Scientist: The target is HopJ, a bacterial type III effector protein, or possibly one domain of it, and the binder is a nanobody.

The target sequence is MAQSLLAQLKDGSAKFADVLAFIEARYQHTPTAFQNGTQLNAATENQGSAKVFSFAKIEGLNAENTLSLFAEHYASVLATPEATDHQNIRQFMQNGWDGIKFEGDALTAR

The starting nanobody is QVQLVESGGGLVQVGGSLRLSCVVSGSVFNIYVVGWYRQAPGKRREMVADILGSGLIFYAGSVKGRFTISRDNAKKTSYLQMNNVKPEDTGVYYCRLLSREEYWGQGTQVTVSS

The two are predicted to dock like this:
């Protein structure tokens, strides 16, 4: 399932909005707070990142494949190493899965 | 209100082909996903194919290369073309539409016989 999405990200067919739509087609999202390294995310914040990290955890994705789910935003982060936007991507690049802690289940199967 | 009506199900021989249709009636706003699911007796309902709002298409591994999903927005209809069918394709096929709410058809039976 995730392999088809990853392939379409790799060939440039899929964008971040497609990743979110793919996840929402398969899971119901509950706004959930989570910590990602030094980035603290309230349940009202960064819920696109909550969906990506929760989906990637369920699918058992490694750090590199998890980052690819951010699509054009990951490319933007790679192109701007000195910027401070997209902190959830930058923190995950630094700390990987060890930095991730959710307060609950952000995704439940449909 | 919103109704999804499947048609085209029936008996098909192994290796044969069948085309399922799903007509959407009523007003639906902001369609995010159009899809087909199936359920064999005693098994969970599984995804067969999706079209996302962007037009991207995803298939279950078991049907990739054999089934094709498409849609005709003018007719508010989605299609599942089933080619080279196998016994494991037997089941009830449901069309699904995800918008702000989730809608399902009542299903159409597909039976693959040898």
């Amino acid at each position: 399932m995730a392999q088809s999405l990853l392939a379409q990200l790799k060939d440039g067919s899929a964008k971040f909005a497609d990743v979110l739509a793919f996840i929402e087609a398969r899971y119901q999202h509950t706004p959930t707070a989570f910590q990602n390294g030094t980035q603290l995310n309230a349940a009202t914040e960064n819920q696109g990142s909550a969906k990506v990290f929760s989906f990637a955890k369920i699918e058992g994705l490694n750090a590199e494949n998890t980052l690819s789910l951010f699509a054009e935003h990951y490319a933007s982060v790679l192109a701007t190493p000195e910027a401070t936007d997209h902190q959830n991507i930058r923190q995950f690049m630094q700390n990987g899965w060890d930095g991730i802690k959710f307060e609950g289940d952000a995704l439940t199967a449909r | 209100q919103v109704q999804l009506v499947e048609s085209g199900g029936g008996l098909v021989q192994v290796g044969g082909s069948l085309r399922l249709s799903c007509v959407v009636s009523g007003s639906v706003f902001n369609i995010y996903v159009v899809g087909w699911y199936r359920q064999a007796p005693g098994k969970r309902r599984e995804m067969v194919a999706d079209i996302l709002g962007s037009g991207l298409i995803f298939y279950a591994g078991s049907v990739k290369g054999r089934f094709t999903i498409s849609r005709d927005n003018a007719k508010k209809t989605s299609y599942l073309q089933m080619n080279n069918v196998k016994p494991e394709d037997t089941g009830v096929y449901y069309c699904r539409l995800l918008s702000r709410e989730e809608y399902w058809g009542q299903g159409t039976q597909v039976t693959v016989s040898s």

Where does it sit?

Colleague: Mainly on helical target residues from Ser4 to Arg26, along with loop residues Met1, Ser13, Ala14 and Arg110. The nanobody's CDR2 supplies most of the contacts. Numbering is sequential along each chain, with no antibody scheme. Every structure and binding effect we discuss is computed, not measured.

Scientist: Each trial builds on the best design so far, the baseline. In CDR1, Val33 rests against the target's Ala25. Does the replacement V33T tend to improve or spoil binding?

Colleague: It is predicted to spoil it badly, leaving no reliable pose. Threonine has nearly valine's shape but trades a methyl for a hydroxyl, which probably suits a nonpolar contact poorly.

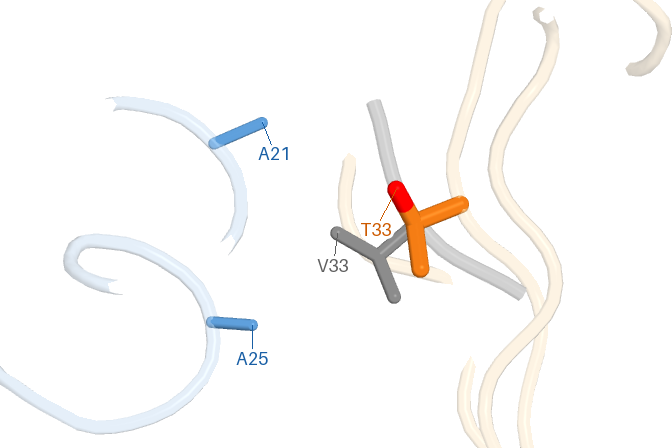
V33T laid onto the earlier pose near Ala21 and Ala25, with the old side chain gray, the new one orange and target residues blue. Throughout, dashed lines are the polar contacts of just the one model drawn; the text goes by what most predictions agree on, which may be fewer bonds.

Scientist: Leu56 in CDR2 lies against the target's Ser13, Ala14 and Asp18. Does L56R bring stronger binding than the baseline?

Colleague: No, predicted binding weakens sharply, and the complex becomes uncertain. Arginine could in principle pair with Asp18, but leucine's compact, nonpolar fit seems to matter more.

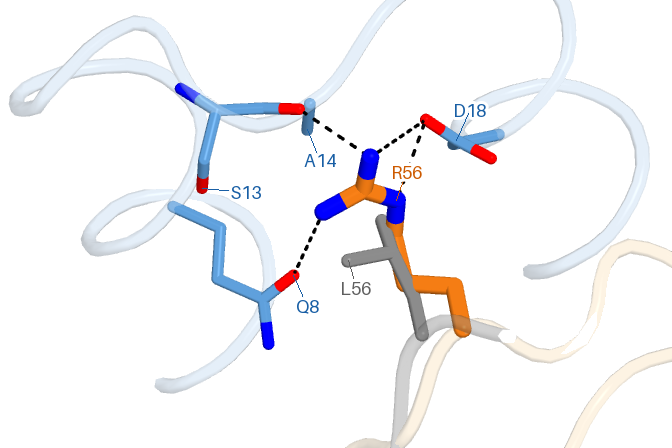
L56R with the target's Gln8, Ser13, Ala14 and Asp18.

Scientist: Asn30 in CDR1 has no lasting contact with the target. Should I prioritize N30S?

Colleague: Yes, predicted binding rises, and it joins the baseline. Ser30 makes no lasting contact either, but Leu98 in CDR3 now meets the target's Ala25 and Arg110. The effect may be indirect, through a shift in how the loops sit.

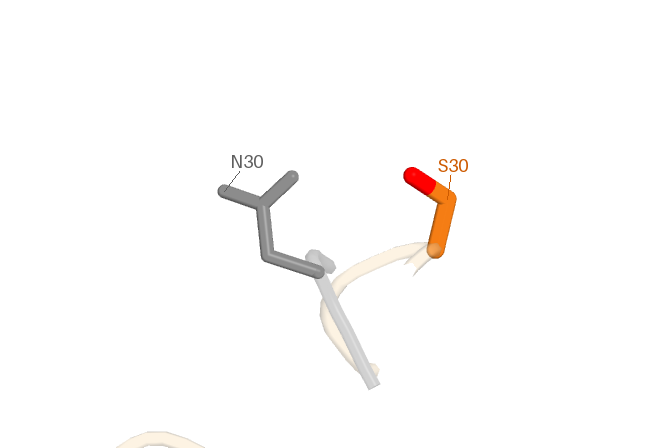
N30S, with no target residue close enough to draw.

Scientist: Ser54 in CDR2 hydrogen-bonds to the target's Asp18. Characterise the outcome of S54R.

Colleague: Essentially unchanged binding is predicted, so Ser54 stays. Arginine forms a salt bridge with Asp18 and lies against the target's Lys15. Perhaps that neighbouring positive charge offsets the benefit of the bridge.

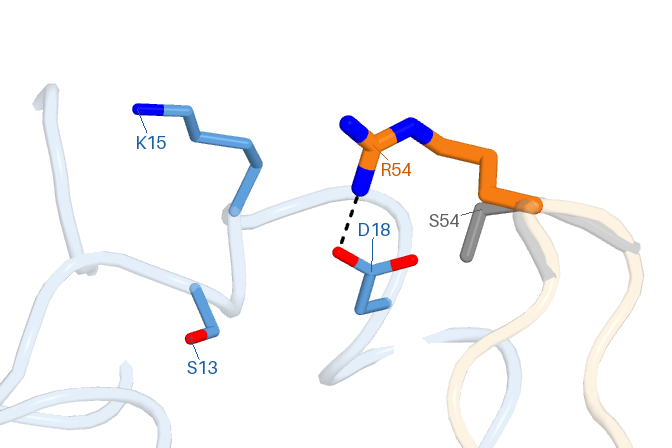
S54R with the target's Ser13, Lys15 and Asp18.

Scientist: Neither Ile31 in CDR1 nor Arg100 in CDR3 touches the target consistently. Quick check on I31T/R100G: gain, loss or wash?

Colleague: A predicted gain, and both are carried forward. Thr31 still has no regular contact, while Gly100 just grazes the target's Arg110. Removing a positive charge near that arginine may help, but neither replacement can be credited separately.

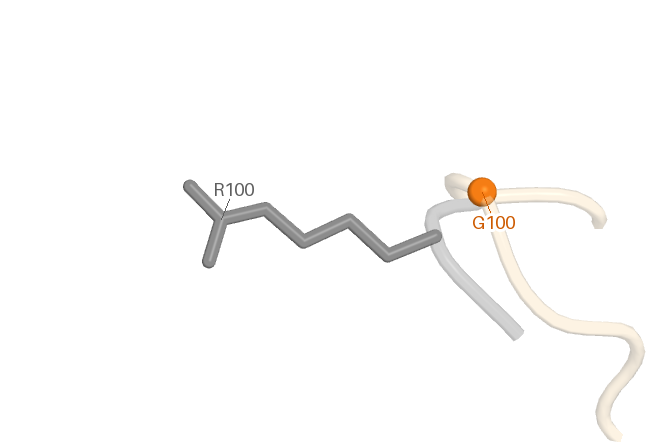
R100G, with no target residue near enough to show.

Scientist: Leu52 in CDR2 sits against the target's Asp18 and Ala21. Does L52F tend to help or hurt?

Colleague: It hurts a great deal in the prediction. Phenylalanine keeps Ala21 and reaches the target's Phe22, but loses Asp18. The rigid ring probably fits this stretch of helix less well than leucine does.

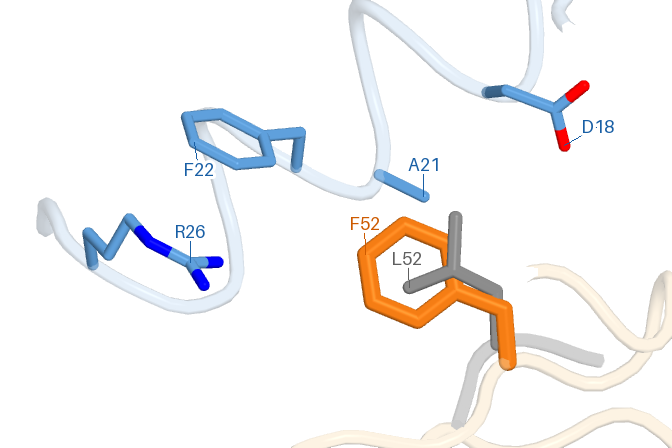
L52F with the target's Asp18, Ala21, Phe22 and Arg26.

Scientist: Phe58 in CDR2 nestles among the target's Ser4, Leu5, Gln8 and Phe22. Does F58V give stronger binding?

Colleague: No, much weaker binding is expected, with no dependable placement of the nanobody. Valine is likely too small to span the patch the ring covers.

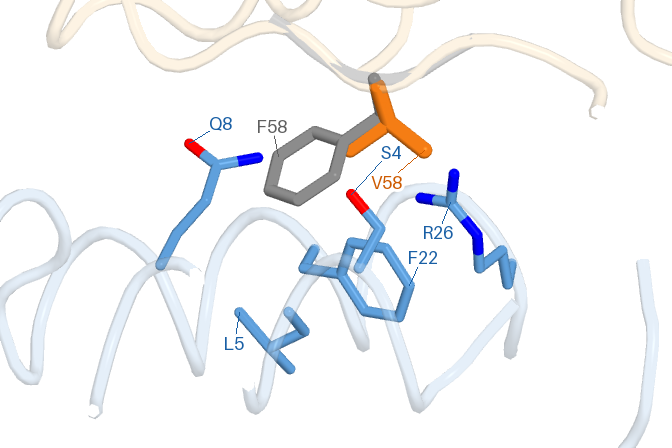
F58V laid onto the earlier pose, with the target's Ser4, Leu5, Gln8, Phe22 and Arg26.

Scientist: Next door, Ile57 makes a backbone hydrogen bond to the target's Gln8. Is I57H worth prioritizing?

Colleague: Yes, computed binding rises, and His57 enters the baseline. The same backbone bond remains and nothing new appears, so the contacts don't explain the gain.

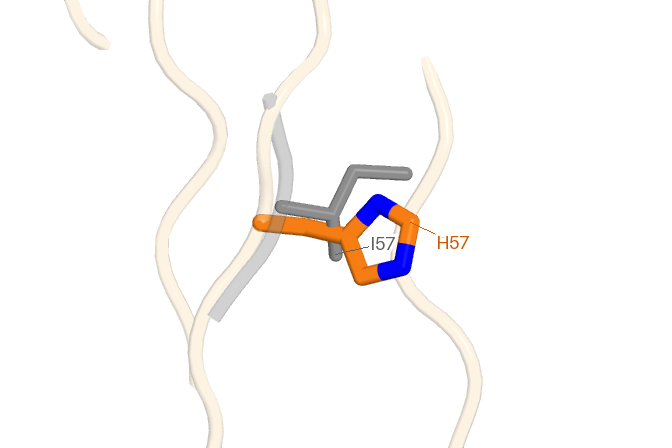
I57H, with no target residue within drawing range.

Scientist: Starting from that histidine and its bond to Gln8, how would you characterise H57T?

Colleague: Predicted binding is about the same, and His57 stays. Threonine keeps the bond too, as a backbone interaction allows. Since both are more polar than isoleucine, this position may simply prefer a polar side chain.

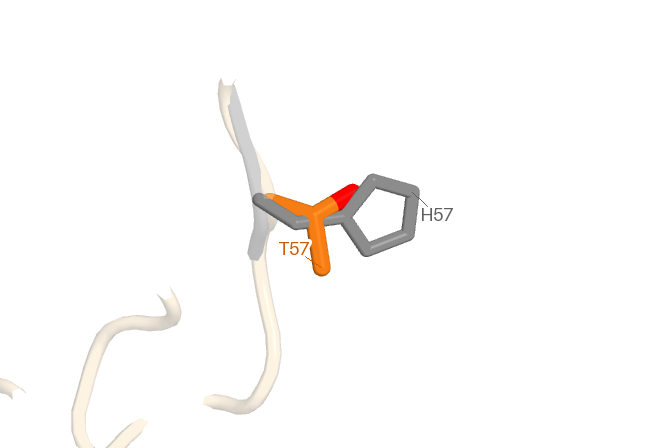
H57T, with no target residue close enough to appear.

Scientist: Back to Phe58, on the target's Ser4, Leu5, Gln8 and Phe22. F58I: gain, loss or wash?

Colleague: A large predicted loss, without a trustworthy pose. Isoleucine is bigger than valine and also fails to substitute, suggesting that the patch needs a broad aromatic face as well as hydrophobicity.

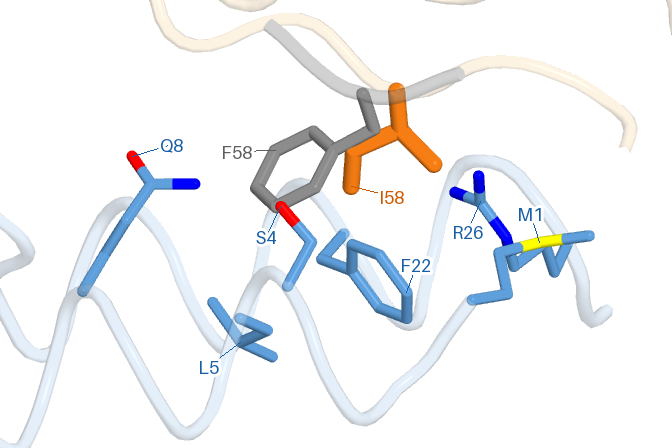
F58I with the target's Met1, Ser4, Leu5, Gln8, Phe22 and Arg26.

Scientist: Phe29 in CDR1 has no persistent contact with the target. Does F29S tend to improve binding or spoil it?

Colleague: It seems to do neither in the prediction, so Phe29 stays. Serine makes no persistent contact either. Losing a ring apparently matters little here, where it isn't part of the interface.

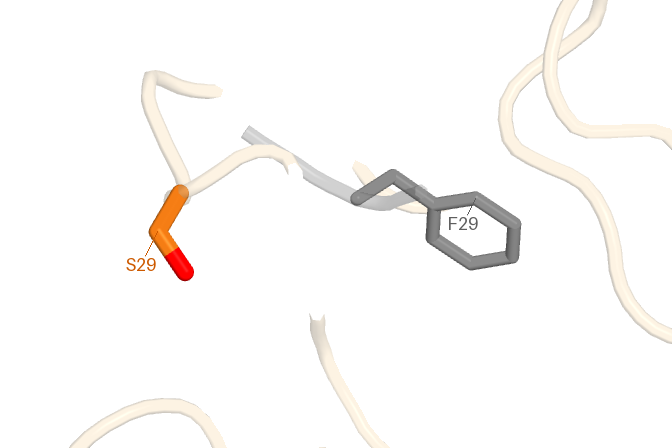
F29S, with the old binder laid onto the new pose and no target residue close enough to draw.

Scientist: Leu52 touches the target's Asp18 and Ala21, and Leu98 its Ala25 and Arg110. Does L52F/L98R bind more strongly than the baseline?

Colleague: No, modelled binding weakens greatly, and no convincing complex emerges. Arg98 might be repelled by Arg110, but L52F was already very damaging alone, so the arginine's share is unknown.

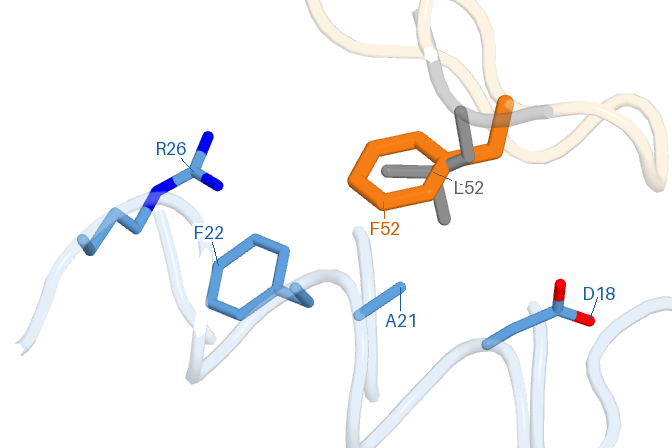
The L52F part of the pair, with the target's Asp18, Ala21, Phe22 and Arg26.

Scientist: In the current baseline, Val33 only brushes the target's Ala21 and Ala25. Should I prioritize V33W?

Colleague: No, predicted binding falls steeply, and the pose is unreliable. A light contact needn't mean spare room, and tryptophan probably crowds the helix. With the threonine result, that suggests both size and polarity matter here.

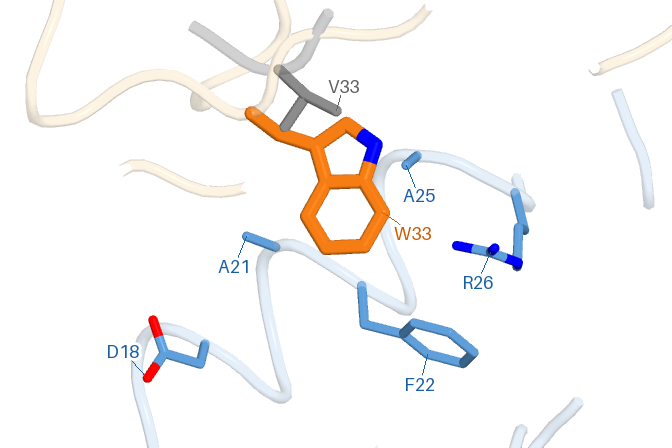
V33W with the target's Asp18, Ala21, Phe22, Ala25 and Arg26.

Scientist: Leu52 rests on the target's Asp18 and Ala21, while Ser54 hydrogen-bonds to Asp18. Characterise L52F/S54F.

Colleague: Severely impaired binding is predicted, with no settled arrangement. Phenylalanine at 54 cannot make serine's side-chain hydrogen bond, though L52F could account for the loss by itself.

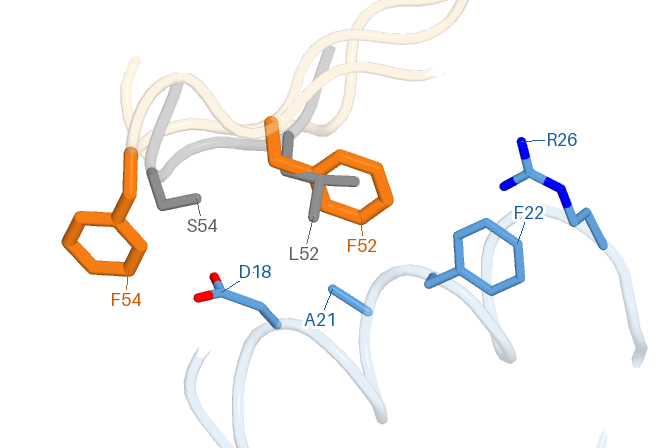
L52F/S54F with the target's Asp18, Ala21, Phe22 and Arg26.

Scientist: What about shrinking Leu52 where it meets Asp18 and Ala21? Is L52A a gain, loss or wash?

Colleague: A heavy computed loss, and the docking is uncertain. Alanine likely leaves a gap against the helix. With both a larger and a smaller residue faring poorly, leucine looks closely matched to the space.

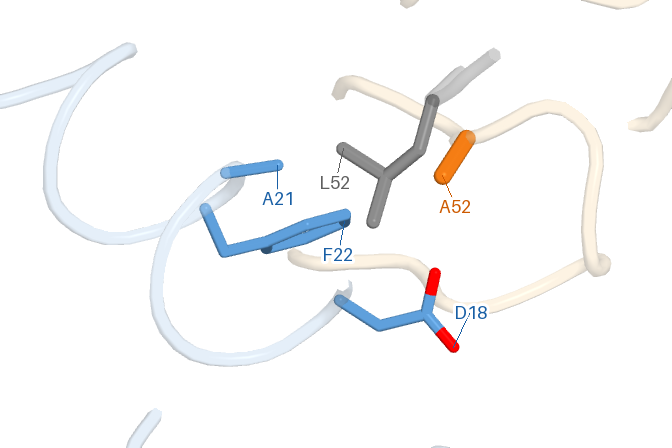
L52A with the target's Asp18, Ala21 and Phe22.

Scientist: Leu52 contacts the target's Asp18 and Ala21, and Leu56 its Ser13, Ala14 and Asp18. Which way does L52F/L56I tend to move binding?

Colleague: Far downward, by prediction. Phe52 touches Ala21, Phe22 and Ala25 but not Asp18, and Ile56 keeps Ala14 and Asp18 but loses Ser13. The nanobody's Arg96 is also no longer close to the target's Arg110. Any relief from separating those like charges appears too small to offset a poorer CDR2 fit, and L56I can't be judged alone.

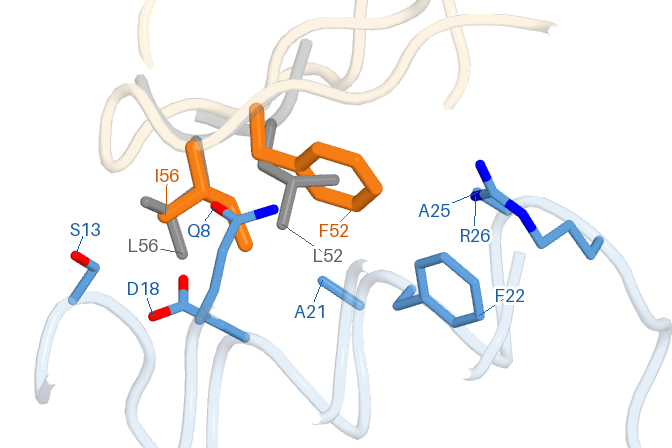
L52F/L56I with the target's Gln8, Ser13, Asp18, Ala21, Phe22, Ala25 and Arg26.

Scientist: Val33 skims the target's Ala21 and Ala25, and Leu56 covers Ser13, Ala14 and Asp18. Does V33S/L56S strengthen binding?

Colleague: No, it is expected to be far weaker, with no credible pose. Both replacements exchange nonpolar bulk for a small polar group, so either or both could be responsible.

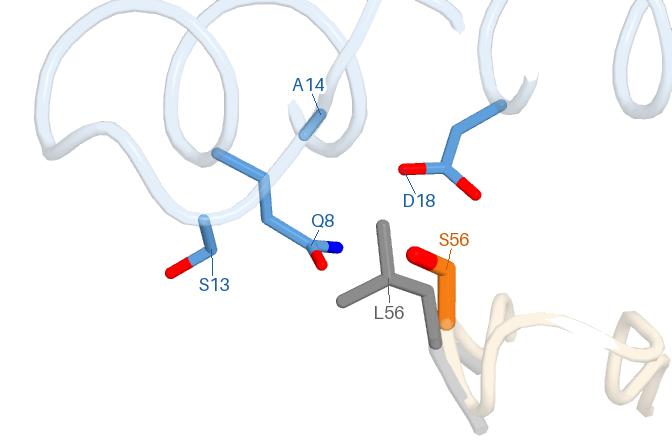
The L56S part of the pair laid onto the earlier pose, with the target's Gln8, Ser13, Ala14 and Asp18.

Scientist: Asp50 in CDR2 forms a salt bridge with the target's Arg26, and Val33 has its light contact with the two alanines. Should V33P/D50K be a priority?

Colleague: No, predicted binding drops sharply, and the nanobody has no well-defined position. Lysine would face Arg26 with a like charge, while proline could distort the backbone. The trial doesn't separate those effects.

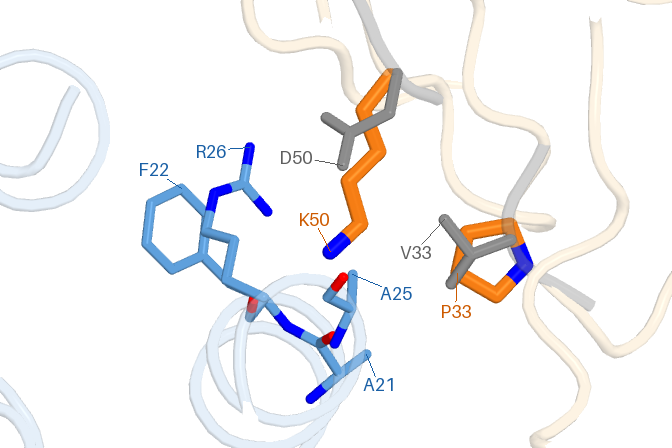
V33P/D50K laid onto the earlier pose, with the target's Ala21, Phe22, Ala25 and Arg26.

Scientist: Ser54 bonds to the target's Asp18. Arg96 in CDR3 hydrogen-bonds to the backbone of Ala25, but sits near the like charge of Arg110. Characterise S54N/R96I.

Colleague: Greatly impaired binding is predicted, and the complex is doubtful. Isoleucine removes the charge but cannot donate arginine's hydrogen bond. That may be the cause, although asparagine could also disturb the Asp18 contact.

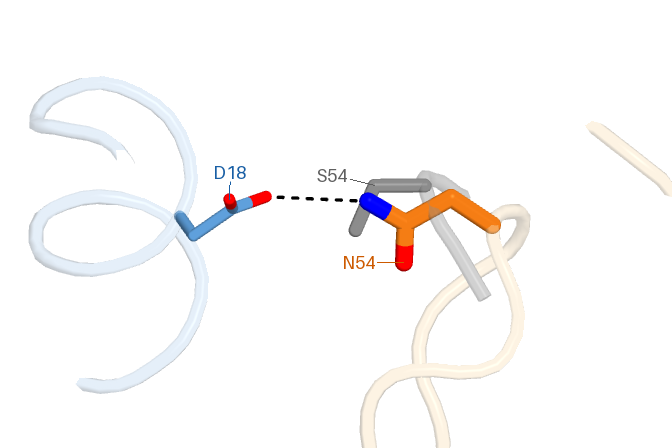
The S54N part of the pair, with the target's Asp18.

Scientist: Which design comes out best overall?

Colleague: The one carrying N30S/I31T/I57H/R100G. It is predicted to bind far better than the start, and its modelled interface is confident.

Its sequence is QVQLVESGGGLVQVGGSLRLSCVVSGSVFSTYVVGWYRQAPGKRREMVADILGSGLHFYAGSVKGRFTISRDNAKKTSYLQMNNVKPEDTGVYYCRLLSGEEYWGQGTQVTVSS

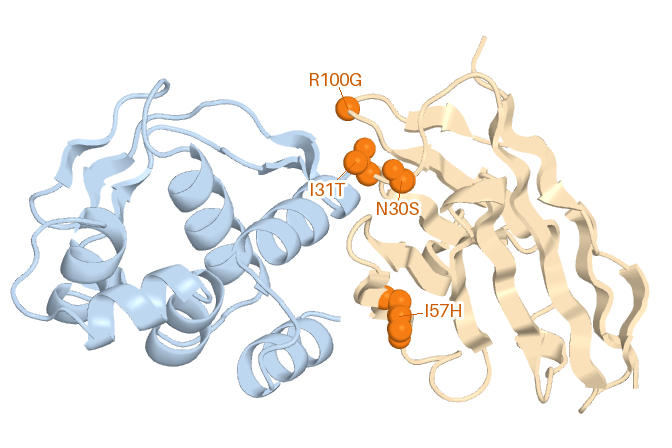
The whole final complex, with the target pale blue, the binder pale orange and the side chains that differ from the start as orange spheres.

Scientist: So what does this target want from a binder?

Colleague: The predictions favor a closely fitted CDR2. That means aromatic Phe58 over the target's Ser4, Leu5, Gln8 and Phe22, with nonpolar Leu52 and Leu56 around Asp18. Alongside them, small, nonpolar Val33 and Leu98 lie by the target's Ala25, and framework Met47 meets its Met1.

On the polar side, they favor keeping acidic Asp50 opposite the target's Arg26, a hydrogen-bond donor at 54 for Asp18, the backbone bond from 57 to Gln8, and Arg96 reaching Ala25. Support for Asp50 and Arg96 comes only from their contacts and from paired replacements.

They argue against resizing Leu52, swapping Phe58 for a branched aliphatic residue, putting arginine at 56, or making Val33 polar or bulky. The predicted gains come from smaller or more polar residues at positions whose side chains had no lasting target contact, so the favored approach is to preserve the core and adjust its surroundings.